Side-chain chemistry of a minibinder against rat extracellular superoxide dismutase

A protein surface rich in arginine and lysine poses an awkward problem. Its long, charged side chains are flexible and well solvated, so a partner must pay for ordering them and displacing their water. The site examined here, on rat extracellular Cu-Zn superoxide dismutase, spread such residues across strands and a helix, among glutamates and a few nonpolar groups.

Target sequence: SVTWTMSDTGESGVDLADRLDLVEKIGDTHSKDLEIWMELGKQREADAREMHAVCRVQPSAMLPPDQPQITGLVLFRQLGPSSRLEASFNLEGFPAEQNTSNHAIHVHEFGDLSQGCESTGPHYNPLGVPHPQHPGDFGNFVVRDGRLWKHRMGLATSLAGPHSILGRAVVVHAGEDDLGKGGNQASVQNGNAGRRLACCVVGTSNSEAWESQTKERKKRRRESECKTT

Starting minibinder sequence: DDEFMAALNKKNYDLNDNEEIVAALEMIAKNFPGSPSIRKFLSNLFDTEEDAQAFAAKHGFKYENGKLTKLPQ

In silico complex, binder last:
Amino acid sequence: SVTWTMSDTGESGVDLADRLDLVEKIGDTHSKDLEIWMELGKQREADAREMHAVCRVQPSAMLPPDQPQITGLVLFRQLGPSSRLEASFNLEGFPAEQNTSNHAIHVHEFGDLSQGCESTGPHYNPLGVPHPQHPGDFGNFVVRDGRLWKHRMGLATSLAGPHSILGRAVVVHAGEDDLGKGGNQASVQNGNAGRRLACCVVGTSNSEAWESQTKERKKRRRESECKTT
Amino acid sequence: DDEFMAALNKKNYDLNDNEEIVAALEMIAKNFPGSPSIRKFLSNLFDTEEDAQAFAAKHGFKYENGKLTKLPQ
């Protein structure tokens, strides 16, 4: 159903019947015109269903005082309710003693930060499958010089429907996800990823942050391509 | 479409990294060369089709008429 219908346009003197009659007269003699119309409608419906989300990562309130203070943004975009999710990770504050390190990031069941990241519960597992097959098992992320900057497409999580991650938590771990290959029960439950360093609750957003970060990504790509020869 | 996106997810490409974008183009040219999802993928990464075509050509691919193919060495 169309919930944004023109019922709020009360100053229009033209009812829907007149509009539909005009459309039929314009297009009833040519199937090409109808095909073009359907393509325009498909594009408009896809745009109307586009969703964005934000997760402002902050250190767990339960961390010991000597642990890393990780902050930043995880952004999500979903072009339609059946589309796979796109994500942008821009985080800093990781330990920088080594040039690179790996850290696991997962979606956890509860957006409950009352006890820092500990109250977020287990990995969100709406499909009842073992780790690393949970939709929010994003896996390992390479951190360079204390910073994580990654863009991914095709994620199995969703912002729509009964398995939506809205209101759930994204959790950044101290260790690497063993991807279910650790040989113990914890491996197939959480990947032995270790302490929960930082987290955030996934909330809905407008498109502004995503657009801004997309502009920055494309700018850096152009600059990088100009320097390679 | 879903198979295309699932493949991107499985390979875990970092699309902020040009070398990983090239790896993604290789996988796409091999497994999904005429997929309608290619345009959506490229339009997310580049401002114009011309920019996407130039990037592809620089790295040994051709993107034309909705198809992505690897050029001979």

All structures, and all gains or losses in binding, were computed rather than measured. Each variant carried swaps made on the baseline, the best design up to that point. The binder had 73 residues, so higher numbers always denote the target, and lower ones the binder unless stated otherwise.

The first variant, Asp14Asn/Glu49Lys, was predicted to be strongly unfavorable for binding. Asp14, in a loop, had rested against the target's Lys150 and hydrogen-bonded to the His151 backbone, while Glu49 in helix 4 had no lasting contact. The variant could not be placed reliably on the target, so contacts offered no explanation and neither swap could be blamed alone.

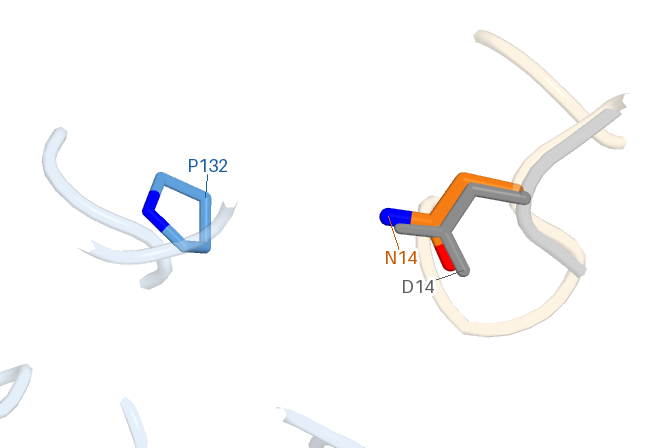
Asp14Asn near target Pro132, with the old binder overlaid on the new pose, the old side chain gray, the new one orange and the target blue. Only one of the repeated predictions is pictured each time, with dashes for its possible hydrogen bonds; the text goes by what most predictions agree on, which may be fewer bonds.

Computationally, the binder carrying Asn9Asp bound more favorably than the baseline, and replaced it. Asn9 in helix 1 had hydrogen-bonded to Arg152 and packed against Gly154 and Leu155. Aspartate kept that packing and formed salt bridges with both Arg84 and Arg152. The gain probably came from offering two arginines a negative charge with almost no change in shape.

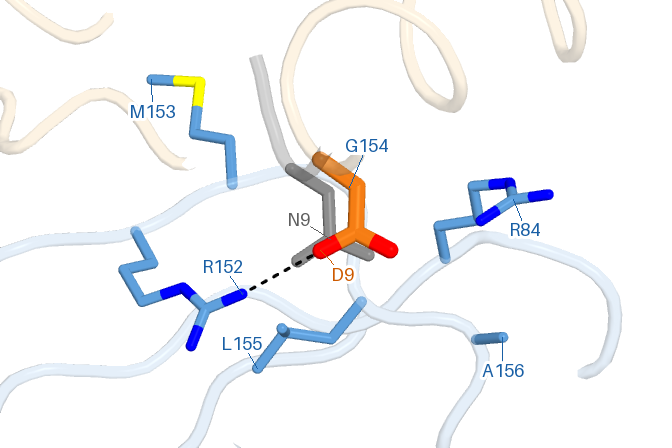
Asn9Asp with target Arg84, Arg152, Met153, Gly154, Leu155 and Ala156.

The expected effect of Asn44Leu/Asp47Glu on affinity was detrimental. In helix 3, leucine exchanged the hydrogen bonds of Asn44 to Arg77 and Glu86 for packing on His151, still touching Met153. In the following loop, Glu47 kept the salt bridge to Arg222 but only packed against Lys218. The pose shifted, and Asp9 lost its bridge to Arg84. Lost polar pairings plausibly outweighed the added packing.

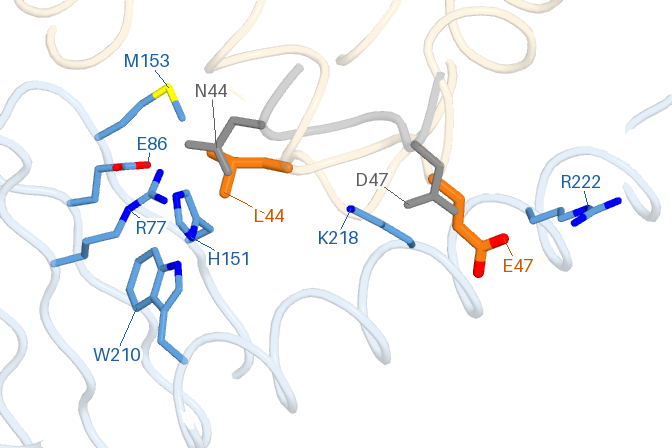
Asn44Leu/Asp47Glu with target Arg77, Glu86, His151, Met153, Trp210, Lys218 and Arg222.

With Asn16Asp, the binder was predicted to rank alongside the baseline, which was retained. Loop residue Asn16 had lain against Trp149, Lys150, His151 and Arg217; aspartate touched Trp149 and Arg217 and hydrogen-bonded to the former. As the binder moved, Asp14 gained a salt bridge to Arg144 and Asp9 lost one to Arg84, so gains and losses may have cancelled.

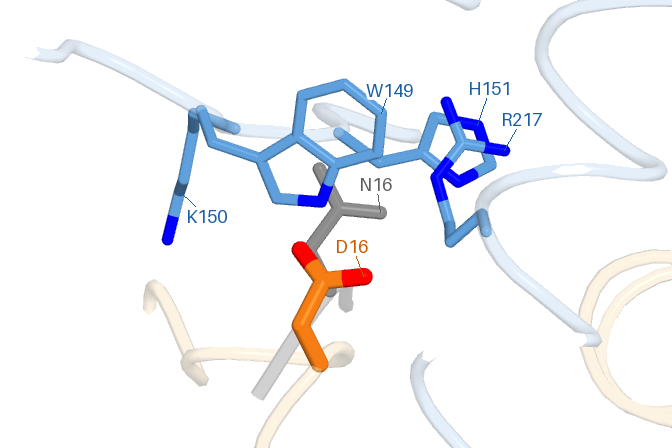
Asn16Asp with target Trp149, Lys150, His151 and Arg217.

The variant Met5Glu/Asn12Gln/Thr48Phe was modelled as highly unfavorable for binding. Met5 had packed on Arg84 and Gly154, whereas Glu5 lay near the like-charged Glu11 of the target. Gln12 traded hydrogen bonds to Lys150 and Arg152 for one to the Gly154 backbone. Thr48 had grazed the target's Trp37, and Phe48 settled on the target's Leu34 and Met38. In this displaced pose Asp9 lost both salt bridges, a likely cost that could not be traced to one swap.

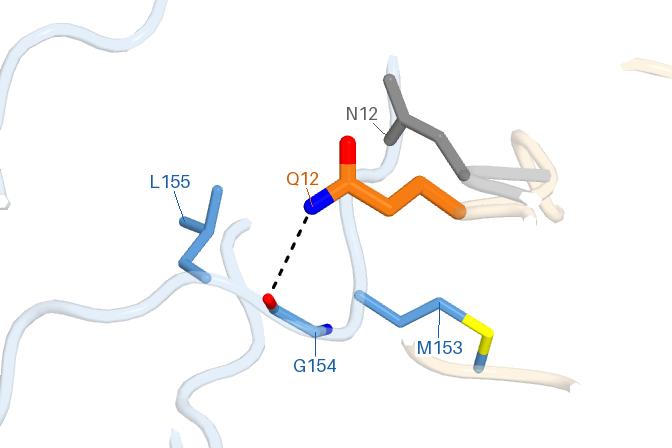
Asn12Gln with target Met153, Gly154 and Leu155, the old binder overlaid on the new pose.

In the calculations, the binder carrying Asp1Glu/Asp14Asn/Leu15Phe bound better than the baseline, and all three swaps were carried forward. Position 1 made no persistent contact either way. Asn14 kept the contacts of aspartate and added a hydrogen bond to the Trp149 backbone, as an amide donor can. Phe15 preserved the backbone pairing with His151 and presented a broader surface to His151 and Met153. The loop may thus have fitted the strand better, though no swap was isolated. Asn14 was evidently tolerable here, despite its presence in the first variant.

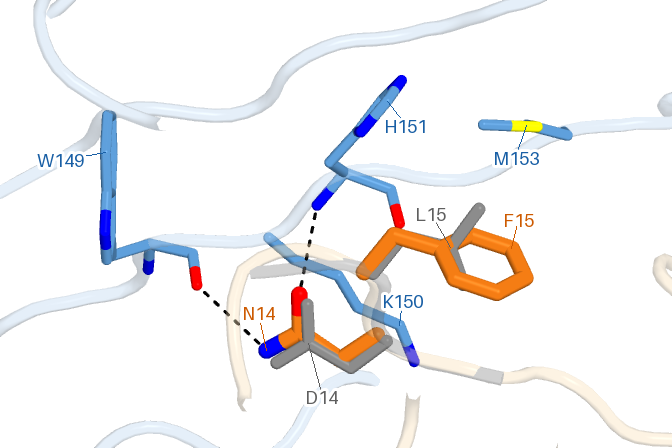
Asp14Asn/Leu15Phe with target Trp149, Lys150, His151 and Met153.

The predicted effect of Tyr13Glu on affinity was severely detrimental. Both residues only brushed Lys150, His151 and Arg152, so direct contacts did not explain the result. Elsewhere, Asp2 lost its bridge to Arg84, Met5 left Met153, and Asn18 stopped packing on Arg221. Tyrosine may have supported the shape of the binder's own loop.

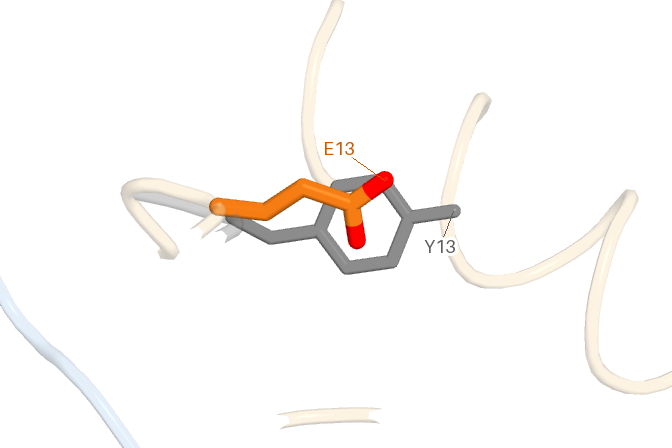
Tyr13Glu, with no target residue near enough to be drawn.

With Asp2Glu/Asp9Ala/Asn44Glu, the binder was expected to rank below the baseline. Glu2 preserved the salt bridge to Arg84, but Ala9 gave up those to Arg84 and Arg152. Glu44 bridged to Arg77 while placing its charge beside Glu86, formerly a hydrogen-bond partner. Either the lost bridges or this repulsion could have contributed.

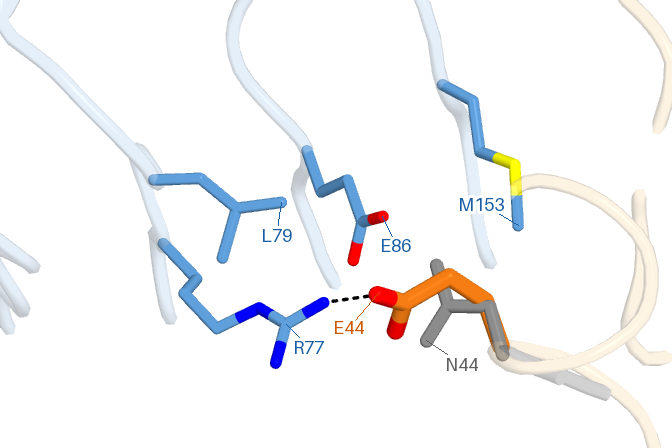
Asn44Glu with target Arg77, Leu79, Glu86 and Met153.

The variant Asp2Tyr/Asn14Gln/Ser43Glu had a markedly unfavorable computed effect on binding. Tyr2 reduced the Arg84 salt bridge to packing, while Glu43 made a backbone hydrogen bond to Lys218, which serine had scarcely reached. Gln14 abandoned the Trp149 and His151 backbones for that of Asn140, and Asn12 lost a hydrogen bond to Lys150. The longer amide may have disturbed the loop's fit, although its share was unresolved.

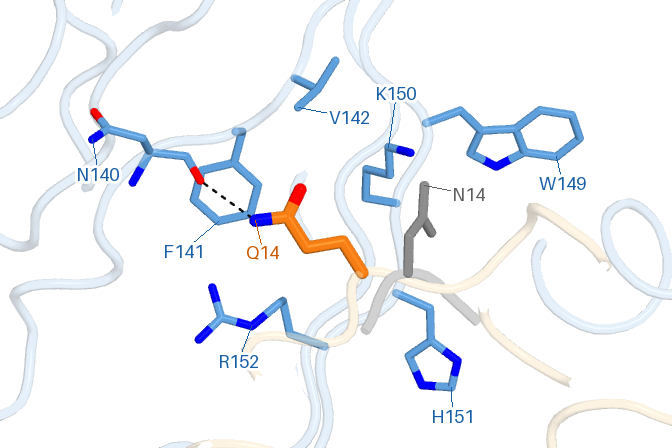
Asn14Gln with target Asn140, Phe141, Val142, Trp149, Lys150, His151 and Arg152.

Computationally, the binder carrying Asn16Asp/Lys40Leu compared favorably with the baseline and took its place. Asp16 relinquished contacts with Trp149, Lys150 and His151, stayed against Arg217 and formed a salt bridge to Arg220. In helix 3, Leu40 packed against Leu79, a nonpolar partner that lysine had hardly touched. These gains apparently outweighed losses in helix 1. Asn16Asp alone had been neutral, which pointed toward Leu40, but that comparison used an earlier baseline.

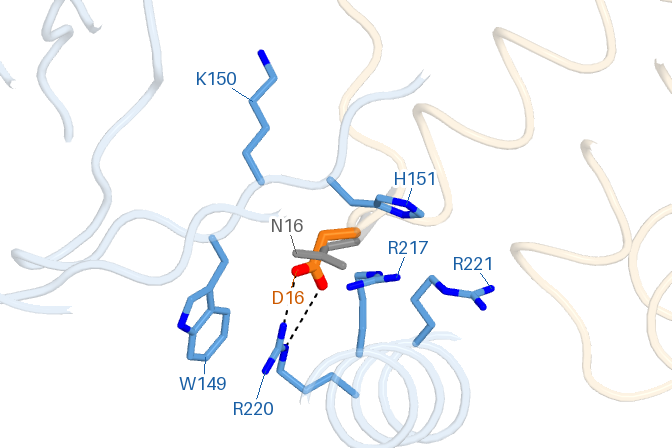
Asn16Asp with target Trp149, Lys150, His151, Arg217, Arg220 and Arg221.

For Asn18Asp/Asn44Met, the modelled effect on affinity was detrimental. Asn18 in helix 2 had hydrogen-bonded to the Arg221 backbone; aspartate bridged to that arginine's side chain but sat close to Glu225. Met44 packed on Glu86 and Met153 without the hydrogen bond to Arg77. At both positions, a neutral amide may have better suited neighbors of mixed charge.

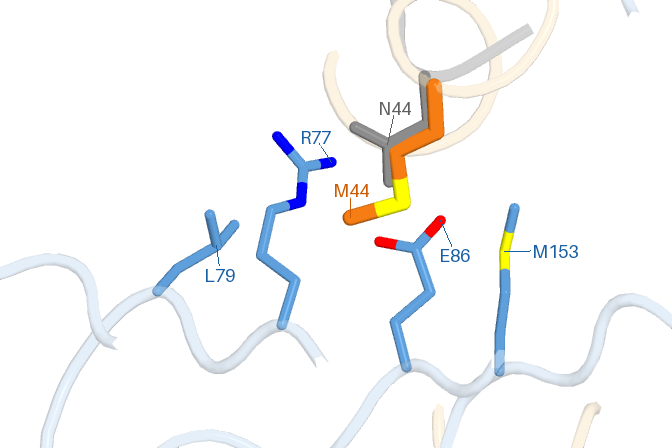
Asn44Met with target Arg77, Leu79, Glu86 and Met153.

With Phe15Asn/Asp16Ile/Ile21Trp, the binder was predicted to fall far below the baseline. The swaps removed the ring lying on His151, Arg152 and Met153, eliminated the charge paired with Arg220, and enlarged the helix 2 residue touching Arg221. No dependable pose emerged, leaving the individual contributions unknown.

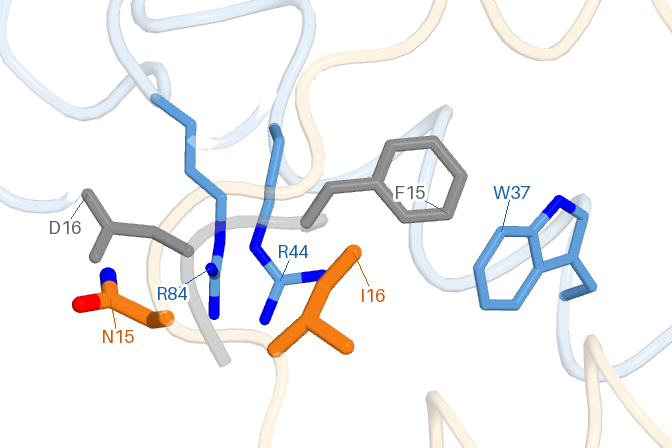
Phe15Asn/Asp16Ile with target Trp37, Arg44 and Arg84, the old binder overlaid on the new pose.

The single swap Ile21Gln was computed to be very unfavorable for binding. Both side chains lay against Arg221, so that contact explained little. However, Phe15 lost its packing on Arg152, and Lys58 lost its packing on Glu225 and its hydrogen bond to that residue's backbone. The branched, nonpolar isoleucine may have helped hold the binder's helices in position.

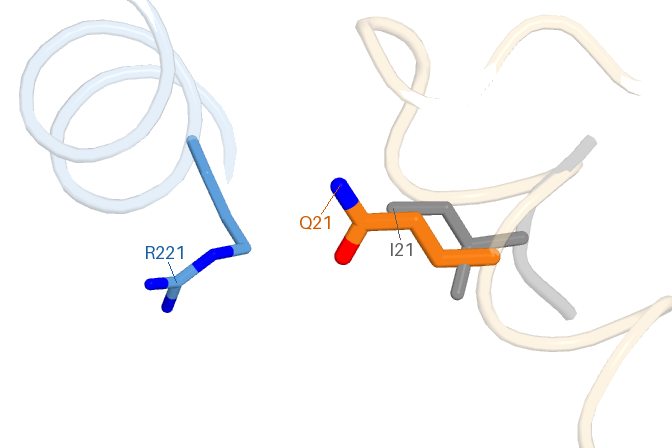
Ile21Gln with target Arg221.

In the model, the binder carrying Leu8Ile/Asn44Tyr/Phe55Arg bound less favorably than the baseline. Ile8 met Met153 more fully, and Arg55 added a salt bridge to the existing packing on Glu225. Tyr44 left Arg77, hydrogen-bonded to His151 and Thr214, and reached Trp210. The pose changed, with Asn12 and Asn14 losing hydrogen bonds to Arg152 and Trp149, respectively. The new contacts seemingly failed to repay those lost.

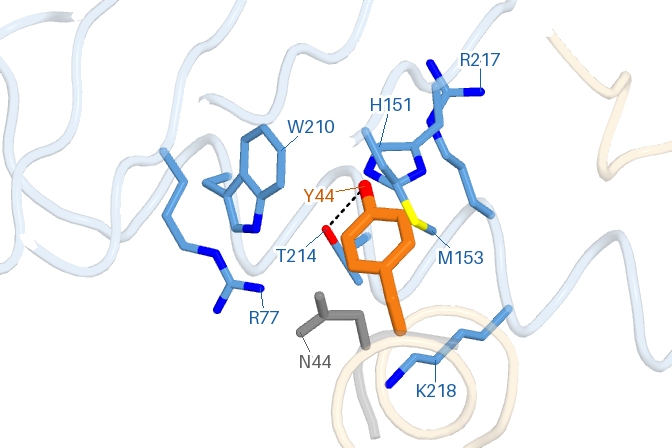
Asn44Tyr with target Arg77, His151, Met153, Trp210, Thr214, Arg217 and Lys218.

The expected effect of Asn18Asp alone on affinity was detrimental. A salt bridge to Arg221 again replaced the hydrogen bond to its backbone, while Phe55 and Lys58 lost contacts with Glu225. As in the earlier pairing with Met44, a carboxylate near this target glutamate may have cost more than its bridge returned.

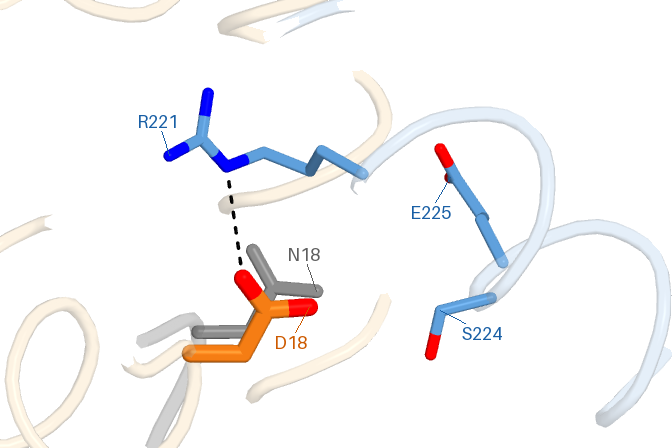
Asn18Asp with target Arg221, Ser224 and Glu225.

The best design overall carried Asp1Glu/Asn9Asp/Asp14Asn/Leu15Phe/Asn16Asp/Lys40Leu. It was predicted to bind far better than the starting design, and its interface was modelled with confidence.

Final sequence: EDEFMAALDKKNYNFDDNEEIVAALEMIAKNFPGSPSIRLFLSNLFDTEEDAQAFAAKHGFKYENGKLTKLPQ

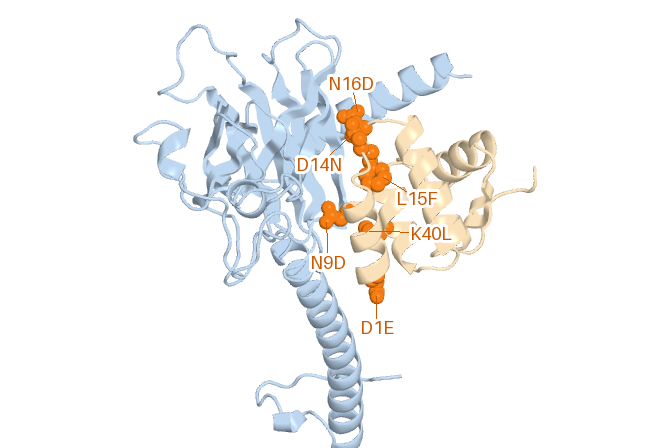
The final complex, with the target pale blue, the binder pale orange and the side chains that differ from the start as orange spheres.

The predictions favored a binder that followed the target strand from Trp149 to Leu155 and placed its acids selectively. Aspartate at position 9, paired with Arg152, was the only improvement isolated by a single swap. The preferred loop had short amides at 12 and 14 for hydrogen bonding and an aromatic residue at 15, which joined Phe41 and Leu45 around Met153. Nonpolar Leu40 covered Leu79. Along the target helix, Asp16 paired with Arg220, Asp47 with Lys218 and Arg222, and Phe55, Lys58 and His59 engaged Glu225. These preferences rested largely on combined swaps or modelled contacts.

The predictions also favored keeping tyrosine at 13, isoleucine at 21 and neutral asparagine at 18 and 44, although position 44 was never changed alone. They argued against acids beside the target's Glu86 or Glu225, longer amides in the strand-binding loop, and nonpolar or bulky residues at 44 that sacrificed the hydrogen bond to Arg77.